# Fitting a minibinder to the DltS kinase domain

A proline sits within a helix of the histidine kinase domain of DltS, a sensor protein from Streptococcus agalactiae serotype III. Its ring lay against both contacting helices of the 68-residue minibinder examined here.

Target sequence: DASHELKTPIAAIRANVQVLEQQIPGNRYLDHVVSETKRMEFLIEDLLNLSRLDEKRSKVNFKKLNLSVLCQEVLLTYESLAYEEEKCLNDTIEDDVWIVGEESQIKQILIILLDNAIRHSLSKSEIQFSLKQARRKAILTISNPSAIYSKEVMDNLFERFYQAKDDHADSLSFGLGLSIAKAIVERHKGRIRAYQEKDQLRLEVQLPIDG

Starting binder: SNAMVDYLWYQIYKNARSLIDVIMENAEKISWSLKKALFKIIVDANAGRPEYYAELQKIVDKWLKENQ

This is the structural model for those sequences.
């Protein structure tokens, strides 16, 4: 299926990087591509696991889901990736927070947000992941230390192809992933927003607990 | 299509573009035939998304014509 089709192109990119490292050793852009390739491999393995469990046919079938358990599952999967990137995942997850939704889509939200936090956090930093229930909503927050972004960048984080000017060297890194997460959140009648307090970038997802 | 699959295809494209730029900026250190082989593999890795494939092919073809 679609997930298996992604393995071949990622392997091709990795093979090219290996050849290029022999030709131009020590190139920092190649180091970045290596890191990105490893991250993509982790994401593909998760996607393959989701595909094996989710054989939905015609329509998305929303059901009652234990979001607390889903968060724990995704966090356990991504602890090794964060550790390899020298980042610490800390979590505070309220037990038994239930929502109505589609499991694979909710996992996709979590994966996109965690990948974003790992990619954009400062080196040797801590990423905070929290889930709590308040006022008939599930409130999921992921925060990480990051560069201080302008109001323009913050206002456009969810725009599909937004590129900030030169003050953000990897300017494509937010756009498409966060726009996809926003679309899924809105499909689940939720809201996603971003804000920054000093050097802490926070992404907050609110989902209704009773649908 | 699956939103995560779209996200991964875009990441493949972004990294392919970066590798093409690295090859072009270091062209004197890489033999002509090796550059052509690397470009072909990188562009073909994006065949699953025709719009990405076409954009990359256009960039590579133009550069090869100008630098042969």
């Amino acid at each position: 299926d679609a997930s298996h089709e992604l393995k071949t192109p990622i392997a091709a990119i990795r093979a090219n990087v290996q050849v290029l490292e022999q030709q131009i050793p020590g190139n920092r852009y190649l180091d970045h591509v290596v890191s990105e390739t490893k991250r993509m491999e982790f994401l593909i393995e998760d996607l393959l696991n989701l595909s094996r469990l989710d054989e939905k046919r015609s329509k998305v079938n929303f059901k009652k889901l234990n979001l607390s358990v889903l968060c724990q599952e995704v966090l356990l999967t991504y602890e090794s990736l964060a550790y390899e990137e020298e980042k610490c995942l800390n979590d505070t997850i309220e037990d038994d927070v239930w929502i109505v939704g589609e499991e694979s889509q909710i996992k996709q939200i979590l994966i996109i947000l965690l990948d974003n936090a790992i990619r954009h956090s400062l080196s040797k930093s801590e990423i905070q992941f929290s889930l709590k229930q308040a006022r008939r909503k599930a409130i999921l927050t992921i925060s990480n230390p990051s560069a201080i972004y302008s109001k323009e960048v913050m206002d456009n984080l969810f725009e599909r192809f937004y590129q900030a000017k030169d003050d953000h060297a990897d300017s494509l890194s937010f756009g498409l992933g966060l726009s996809i997460a926003k679309a899924i959140v809105e499909r689940h009648k939720g809201r996603i927003r971003a804000y920054q307090e000093k050097d802490q970038l926070r992404l907050e997802v609110q989902l209704p607990i009773d649908g | 299509s699956n939103a995560m699959v779209d996200y991964l295809w875009y990441q493949i494209y972004k990294n392919a573009r970066s590798l093409i730029d690295v090859i072009m900026e270091n062209a004197e250190k890489i033999s002509w035939s090796l550059k052509k082989a690397l470009f072909k593999i990188i562009v073909d890795a994006n065949a699953g998304r025709p719009e990405y494939y076409a954009e990359l092919q256009k960039i590579v073809d133009k550069w090869l014509k100008e630098n042969q």

A script chose the binder mutations, and each variant was built on and compared with the current lead, the best design up to that point. All structures and outcomes were computed, and none has been checked by experiment.

## 1. Tyr7 to Glu

Per the model, changing Tyr7 to Glu moved binding sharply downward. On binder helix 1, the tyrosine had hydrogen-bonded to target Asp115 and Arg119 and rested against Leu176, Gly177 and Ile180. The variant could not be placed reliably, perhaps because a charged side chain was a poor substitute for a ring on that nonpolar surface.

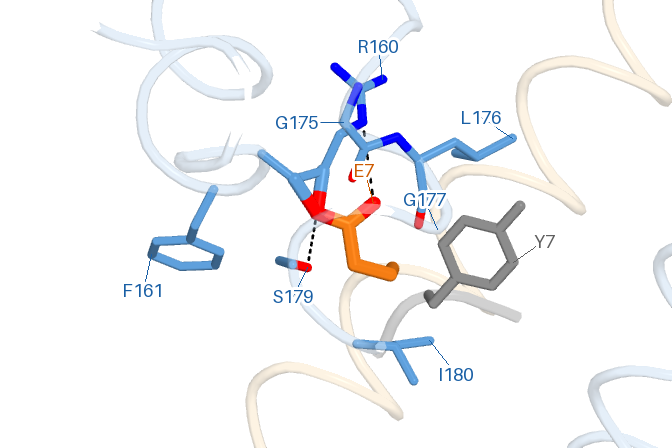
Tyr7 to Glu, with the old side chain in gray, the new one in orange, and target residues including Leu176, Gly177 and Ile180 in blue. Only one of the repeated predictions is pictured each time, with dashes for its possible hydrogen bonds; the text follows the consensus of the predictions, so the two can differ.

## 2. Leu38 to Ala

Leu38 to Ala appeared highly detrimental to predicted binding. From binder helix 2, the leucine had reached target Asn16, Val19 and Leu20. With alanine, no dependable binding arrangement emerged. A lone methyl group probably left too much of that patch uncovered.

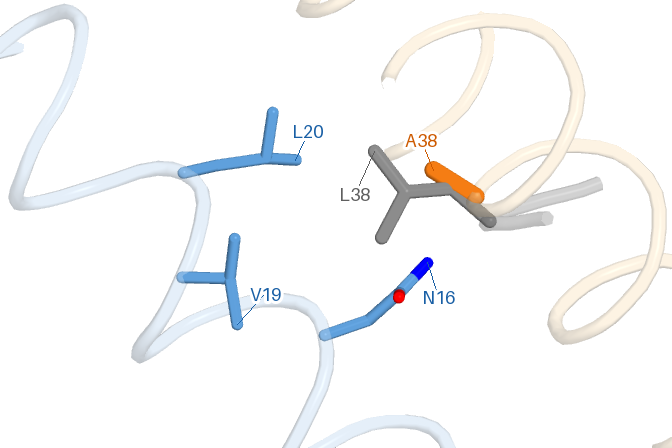
Leu38 to Ala beside target Asn16, Val19 and Leu20.

## 3. Tyr7 to Glu, Leu38 to Phe and Ala45 to Ser

In the mutant combining Tyr7 to Glu, Leu38 to Phe and Ala45 to Ser, predicted binding was greatly diminished. Beyond the two sites already described, it altered the helix 2 alanine that touched target Pro9. The complex was too uncertain to interpret. Since Glu7 had been very damaging alone, the result said little about the other two mutations.

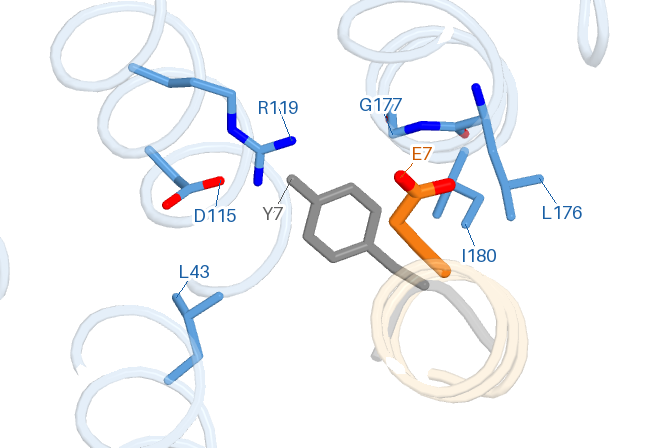
Tyr7 to Glu, overlaid on the earlier pose, near target Asp115, Arg119, Leu176 and Ile180.

## 4. Asn2 to Tyr

Asn2 to Tyr was predicted to leave the binder holding the target much less tightly. Neither side chain, near the start of binder helix 1, kept a consistent contact with the target, so the contacts did not explain the drop.

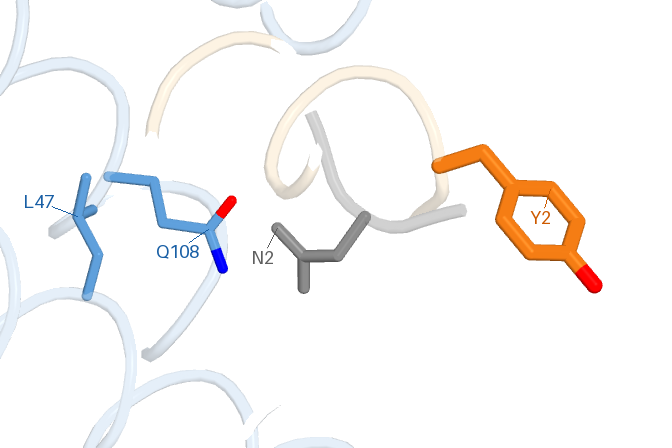
Asn2 to Tyr, shown with target Leu47 and Gln108.

## 5. Leu8 to Val, Asn15 to Leu and Asn26 to Asp

After Leu8 to Val, Asn15 to Leu and Asn26 to Asp, all on helix 1, modelled binding fell below the current lead. Binder Val8 kept target Leu6 and Ile44 but no longer reached Leu43 or Leu47. Position 15 traded target Met40 for Ile13, Glu36 and Thr37, while Asp26 stayed against target Ile24 and hydrogen-bonded to Asn27. Reduced nonpolar coverage at position 8 was one plausible cost, though no mutation was isolated.

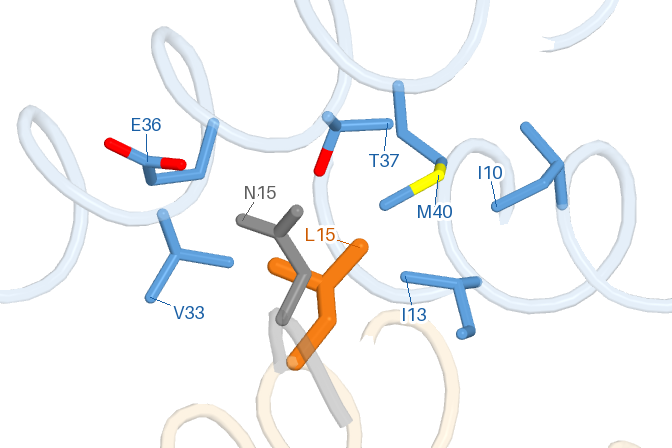
Asn15 to Leu among target Ile13, Glu36, Thr37 and Met40.

## 6. Ile12 to Leu, Lys14 to Glu and Ile41 to Gln

Together, Ile12 to Leu, Lys14 to Glu and Ile41 to Gln appeared beneficial to computed binding. Binder Leu12 retained target Pro9 and Ile10 and exchanged Ile13 for Met40. Lys14 had leaned on target Leu172 with its positive charge close to Arg119, whereas Glu14 only grazed Arg119 and Ser173. On helix 2, position 41 swapped contact with target Ala12 for a hydrogen bond to Asn16, and binder Ala45 picked up target Ile13.

Relief of charge repulsion, a better nonpolar fit and the new hydrogen bond could each have contributed. All three mutations were carried forward.

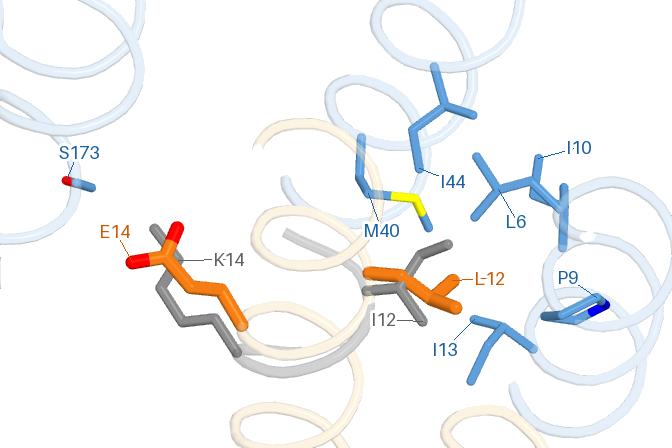
Ile12 to Leu and Lys14 to Glu, with target Pro9, Ile10, Ile13, Met40 and Ser173.

## 7. Ala3 to Ser, Leu34 to Gly and Leu38 to Tyr

With Ala3 to Ser, Leu34 to Gly and Leu38 to Tyr, the mutant's predicted binding was much diminished. Binder Ser3 settled against target Ile180, which alanine had only brushed, but Gly34 gave up leucine's contacts with target Val19 and Gln23. Tyr38 kept target Val19 and Leu20, lost Asn16 and hydrogen-bonded to Gln23. Contacts along helix 1 also shifted. Glycine removes a side chain and tends to loosen helices, so helix 2 may have suffered in both ways.

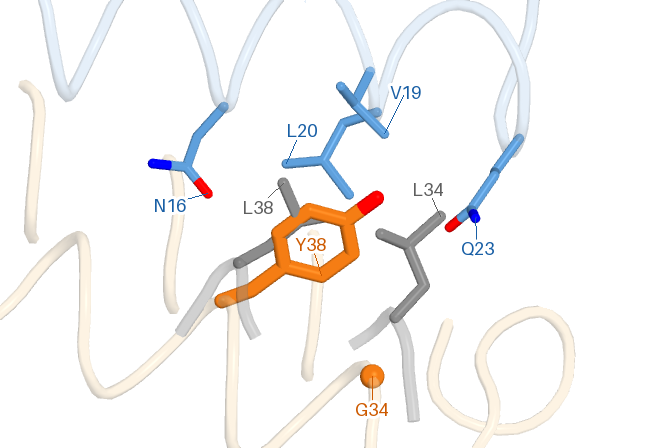
Leu38 to Tyr and Leu34 to Gly facing target Asn16, Val19, Leu20 and Gln23.

## 8. Asn26 to Glu

Asn26 to Glu was expected to leave the binder far more weakly attached. In the current lead, this asparagine met a target loop, touching Ile24 and hydrogen-bonding to Asn27. The variant had no trustworthy placement. Aspartate had made both contacts in variant 5, which suggested that glutamate's extra length mattered more than its charge alone.

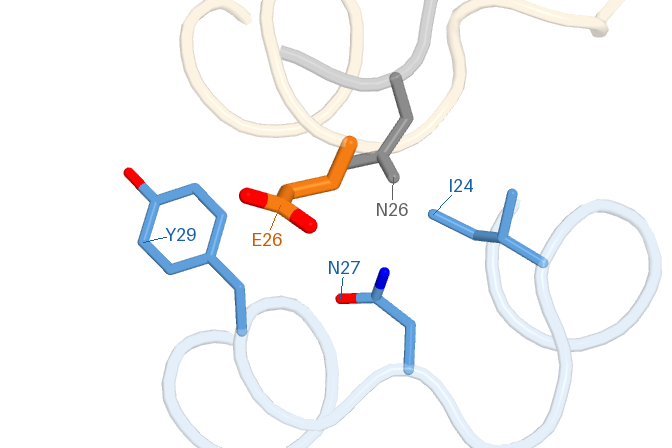
Asn26 to Glu, overlaid on the earlier pose, beside target Ile24, Asn27 and Tyr29.

## 9. Val22 to Leu

According to the model, Val22 to Leu moved binding downward. The longer helix 1 side chain kept target Tyr29 and Leu30 but shifted from Val33 to Ile24. Nearby, binder Ser18 lost target Val33 and Glu36, and binder Glu25 lost target Tyr29. The added bulk may have nudged these neighbours away, outweighing gains by binder Tyr10 and Gln11.

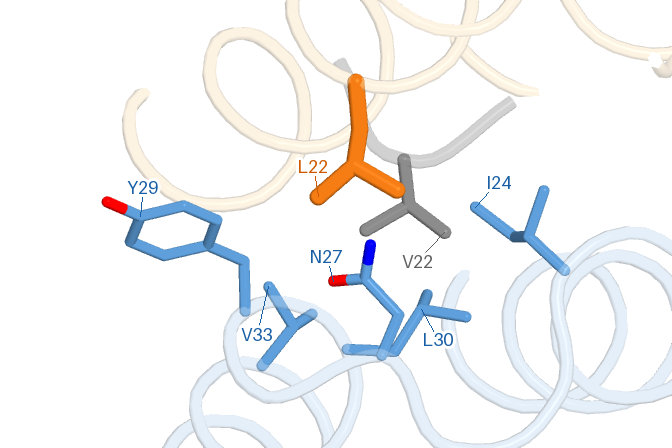
Val22 to Leu among target Ile24, Tyr29, Leu30 and Val33.

## 10. Ala3 to Glu

Ala3 to Glu appeared to benefit predicted binding. Near the start of helix 1, alanine had scarcely reached target Arg160 and Ile180. Glutamate lay against both and formed a backbone hydrogen bond with Arg160, while binder Met4 gained target Ile180. Its length and negative charge plausibly suited a place beside arginine. Glu3 joined the current lead.

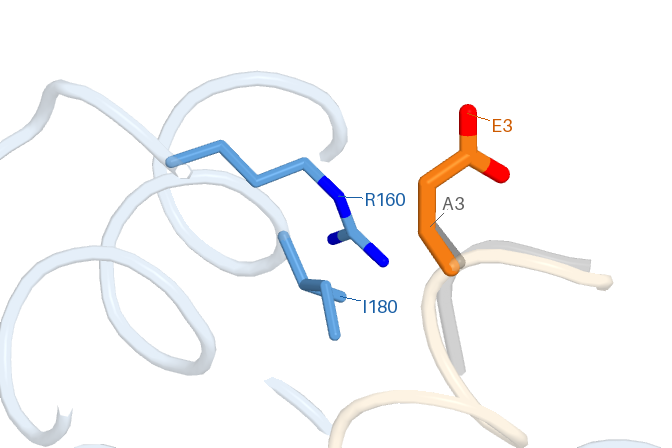
Ala3 to Glu next to target Arg160 and Ile180.

## 11. Ala45 to Tyr

The Ala45 to Tyr mutant showed diminished binding in the model. Tyrosine kept alanine's contacts with target Pro9 and Ile13, added Ala12 and hydrogen-bonded to Asn16. However, binder Met4, Val5 and Trp9 lost target Ile180, Ala2 and Pro9, respectively. The large ring on helix 2 may have won its local contacts by propping helix 1 away.

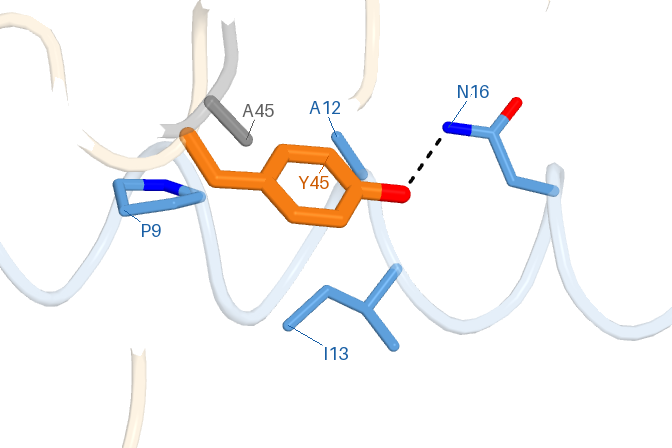
Ala45 to Tyr with target Pro9, Ala12, Ile13 and Asn16.

## 12. Glu14 to Phe, Leu19 to Ala and Leu38 to Tyr

Glu14 to Phe, Leu19 to Ala and Leu38 to Tyr were predicted to loosen binding severely. In the current lead, Glu14 formed a salt bridge with target Arg119, Leu19 covered target Ile13, Val17 and Val33, and Leu38 held its usual patch. No convincing complex emerged. Removing a charge pair while disturbing nonpolar contacts on both helices was probably too much at once.

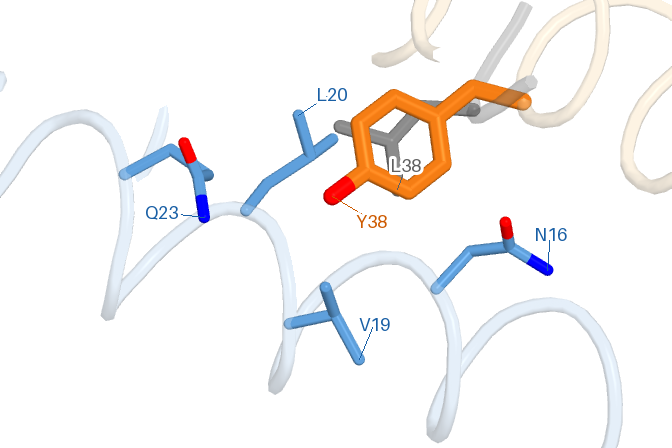
Leu38 to Tyr near target Asn16, Val19, Leu20 and Gln23.

## 13. Leu12 to Tyr

After Leu12 to Tyr, computed binding dropped far below the current lead. Leucine had nestled among target Pro9, Ile10 and Met40. Tyrosine exchanged Ile10 for Ile13 and hydrogen-bonded to the Pro9 backbone. Although binder Asp21 gained target Tyr29, binder Glu3, Met4 and Leu19 lost target Arg160, Ile180 and Val17, respectively. The ring seemed too bulky for this central spot on helix 1.

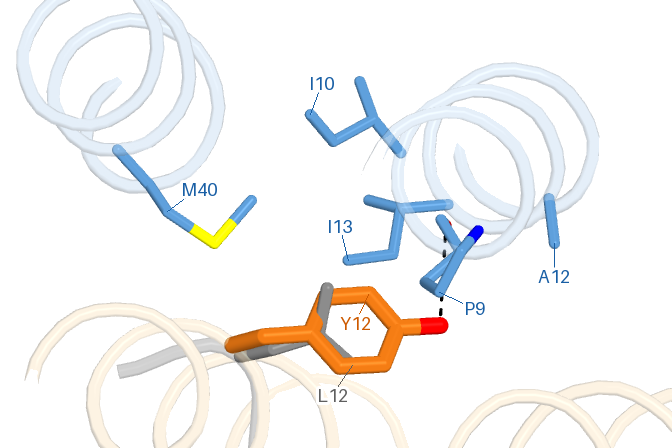
Leu12 to Tyr among target Pro9, Ile10, Ile13 and Met40.

## 14. Ser18 to Ile

Ser18 to Ile appeared favorable for modelled binding. This helix 1 position gave up a hydrogen bond to target Glu36 and stayed against Val33. Binder Leu8 gained target Met40 and Leu43, and binder Gln11 also reached Met40, while binder Glu3, Met4 and Tyr7 shed contacts. Isoleucine probably offered the target's valine a better nonpolar partner and helped reseat the helix. The mutation was kept.

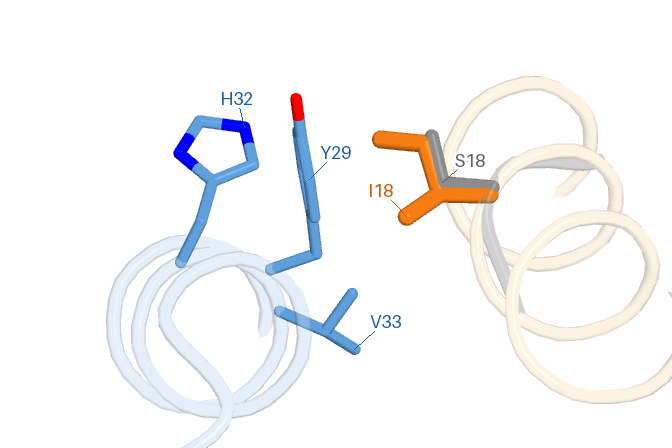
Ser18 to Ile, with the old binder overlaid on the new pose, near target Tyr29, His32 and Val33.

## 15. Val5 to Gln, Tyr7 to Asp and Leu38 to Tyr

For the mutant carrying Val5 to Gln, Tyr7 to Asp and Leu38 to Tyr, predicted binding was sharply reduced. Position 5 still touched target Ala2. Binder Tyr7 by now had no stable partner, whereas Asp7 formed a salt bridge with target Arg160, hydrogen-bonded to Ser179 and touched Phe161 and Leu176.

Meanwhile, binder Tyr38 lost target Asn16, and binder Asn15, Ile30 and Leu34 lost target Glu36, Gln23 and Val19, respectively. Those losses apparently outweighed the new polar bonds.

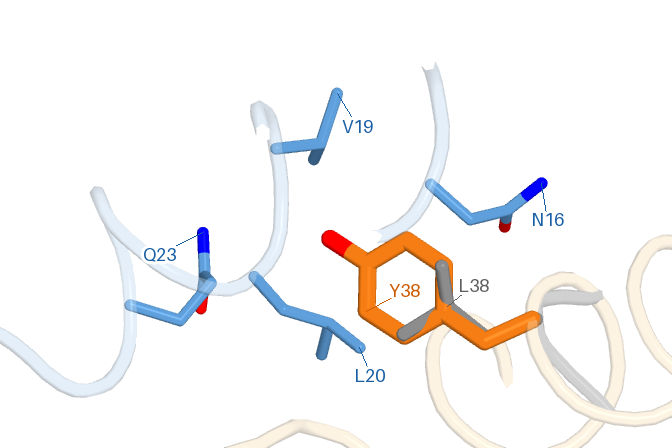
Leu38 to Tyr, with the old binder overlaid on the new pose, beside target Asn16, Val19, Leu20 and Gln23.

## 16. Leu12 to Pro, Leu38 to Glu and Ile42 to Val

Leu12 to Pro, Leu38 to Glu and Ile42 to Val left the binder with a far weaker predicted grip. Leu12 had contacted target Pro9, Ile10, Ile13 and Met40, while Leu38 and Ile42 together covered target Ile13, Asn16, Val19 and Leu20. The variant's position was unresolved. Proline may have distorted helix 1, and glutamate would have put a charge against a largely nonpolar patch.

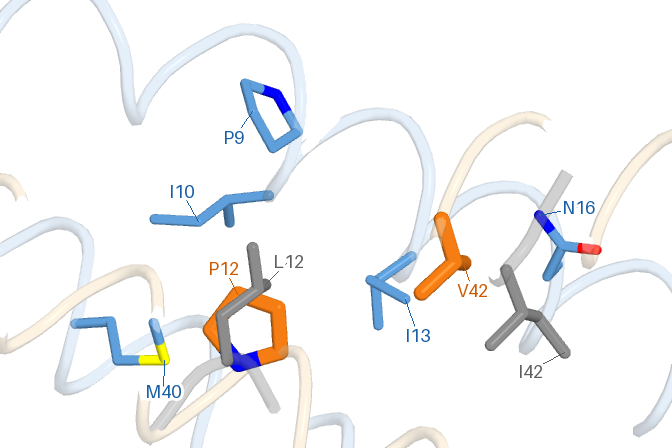
Leu12 to Pro and Ile42 to Val, overlaid on the earlier pose, with target Pro9, Ile10, Ile13, Asn16 and Met40.

## 17. Leu8 to Asp

Per the model, Leu8 to Asp sent binding steeply downward. The helix 1 leucine had bridged target Leu6, Met40 and Leu43, but aspartate reached only Leu6. As with valine earlier, a shorter side chain covered less, and here a charge among oily neighbours probably added to the cost.

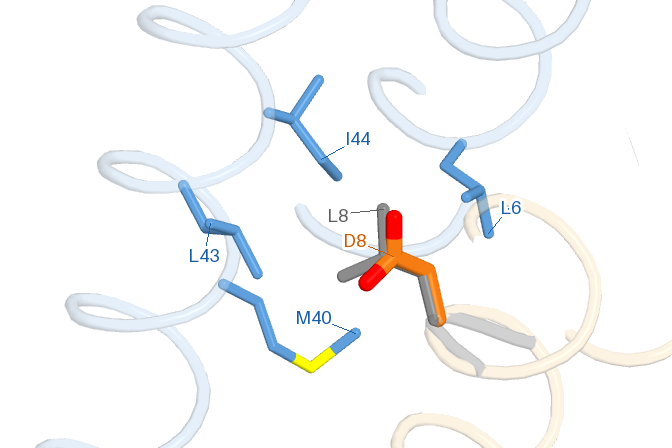
Leu8 to Asp, with the old binder overlaid on the new pose, among target Leu6, Met40, Leu43 and Ile44.

## 18. Gln11 to Met, Asn15 to Leu and Asn26 to Asp

Gln11 to Met, Asn15 to Leu and Asn26 to Asp appeared detrimental to predicted binding. Each position kept its target partners: Met40 for 11, Val33 and Glu36 for 15, and Ile24 for 26. Binder Met11 added target Arg119 and binder Tyr10 gained target Phe161, while binder Ile42 lost target Ile13. These shifts offered no clear explanation, and the current lead stood.

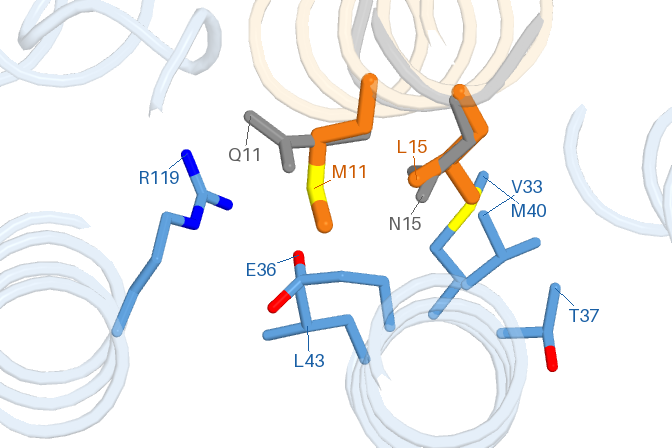
Gln11 to Met and Asn15 to Leu, with the old binder overlaid on the new pose, near target Val33, Glu36, Met40 and Arg119.

## What DltS wants from a binder

The best design was variant 14, whose predicted binding ranked far above the start, with a confidently modelled interface. It carried Ala3 to Glu, Ile12 to Leu, Lys14 to Glu, Ser18 to Ile and Ile41 to Gln.

Final binder: SNEMVDYLWYQLYENARILIDVIMENAEKISWSLKKALFKQIVDANAGRPEYYAELQKIVDKWLKENQ

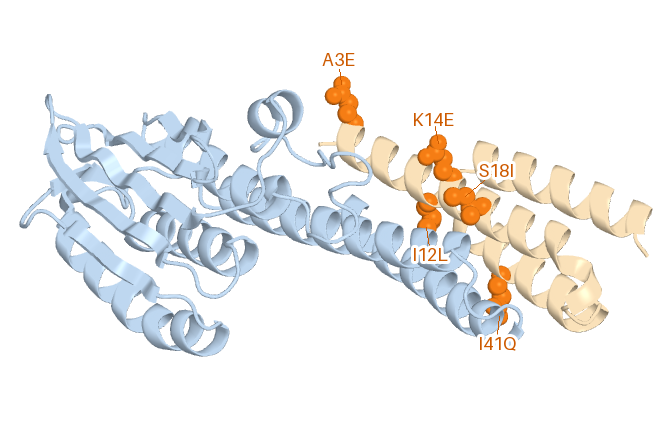
The whole final complex, with the target in pale blue, the binder in pale orange and side chains that differ from the start as orange spheres.

The predictions favored a closely fitted nonpolar face against the target's helices. On binder helix 1, Leu8 and Leu12 covered the surface around target Leu6, Pro9 and Met40, with binder Trp9 alongside. Binder Ile18, Leu19 and Val22 continued that strip across target Val17, Tyr29 and Val33. On helix 2, Leu34, Leu38 and Ile42 covered the stretch from target Ile13 to Gln23, and a small alanine suited position 45.

Around that core, the favored design placed polar residues: a short amide at binder position 26, glutamine at 41 to meet target Asn16, and glutamates at 3 and 14. The glutamates met target arginines in earlier leads but kept no steady contact in the final complex, and the gain from positions 12, 14 and 41 was seen only as a group.

The predictions argued against shrinking Leu38, putting an acid at position 7 or 8, and enlarging positions 12, 22, 26 or 45. Aromatic rings at 38 and helix-weakening glycine or proline also fared poorly, though only in combinations. Several variants gained a hydrogen bond and still ranked lower, so the safer choice in these models was to preserve the nonpolar fit along both helices.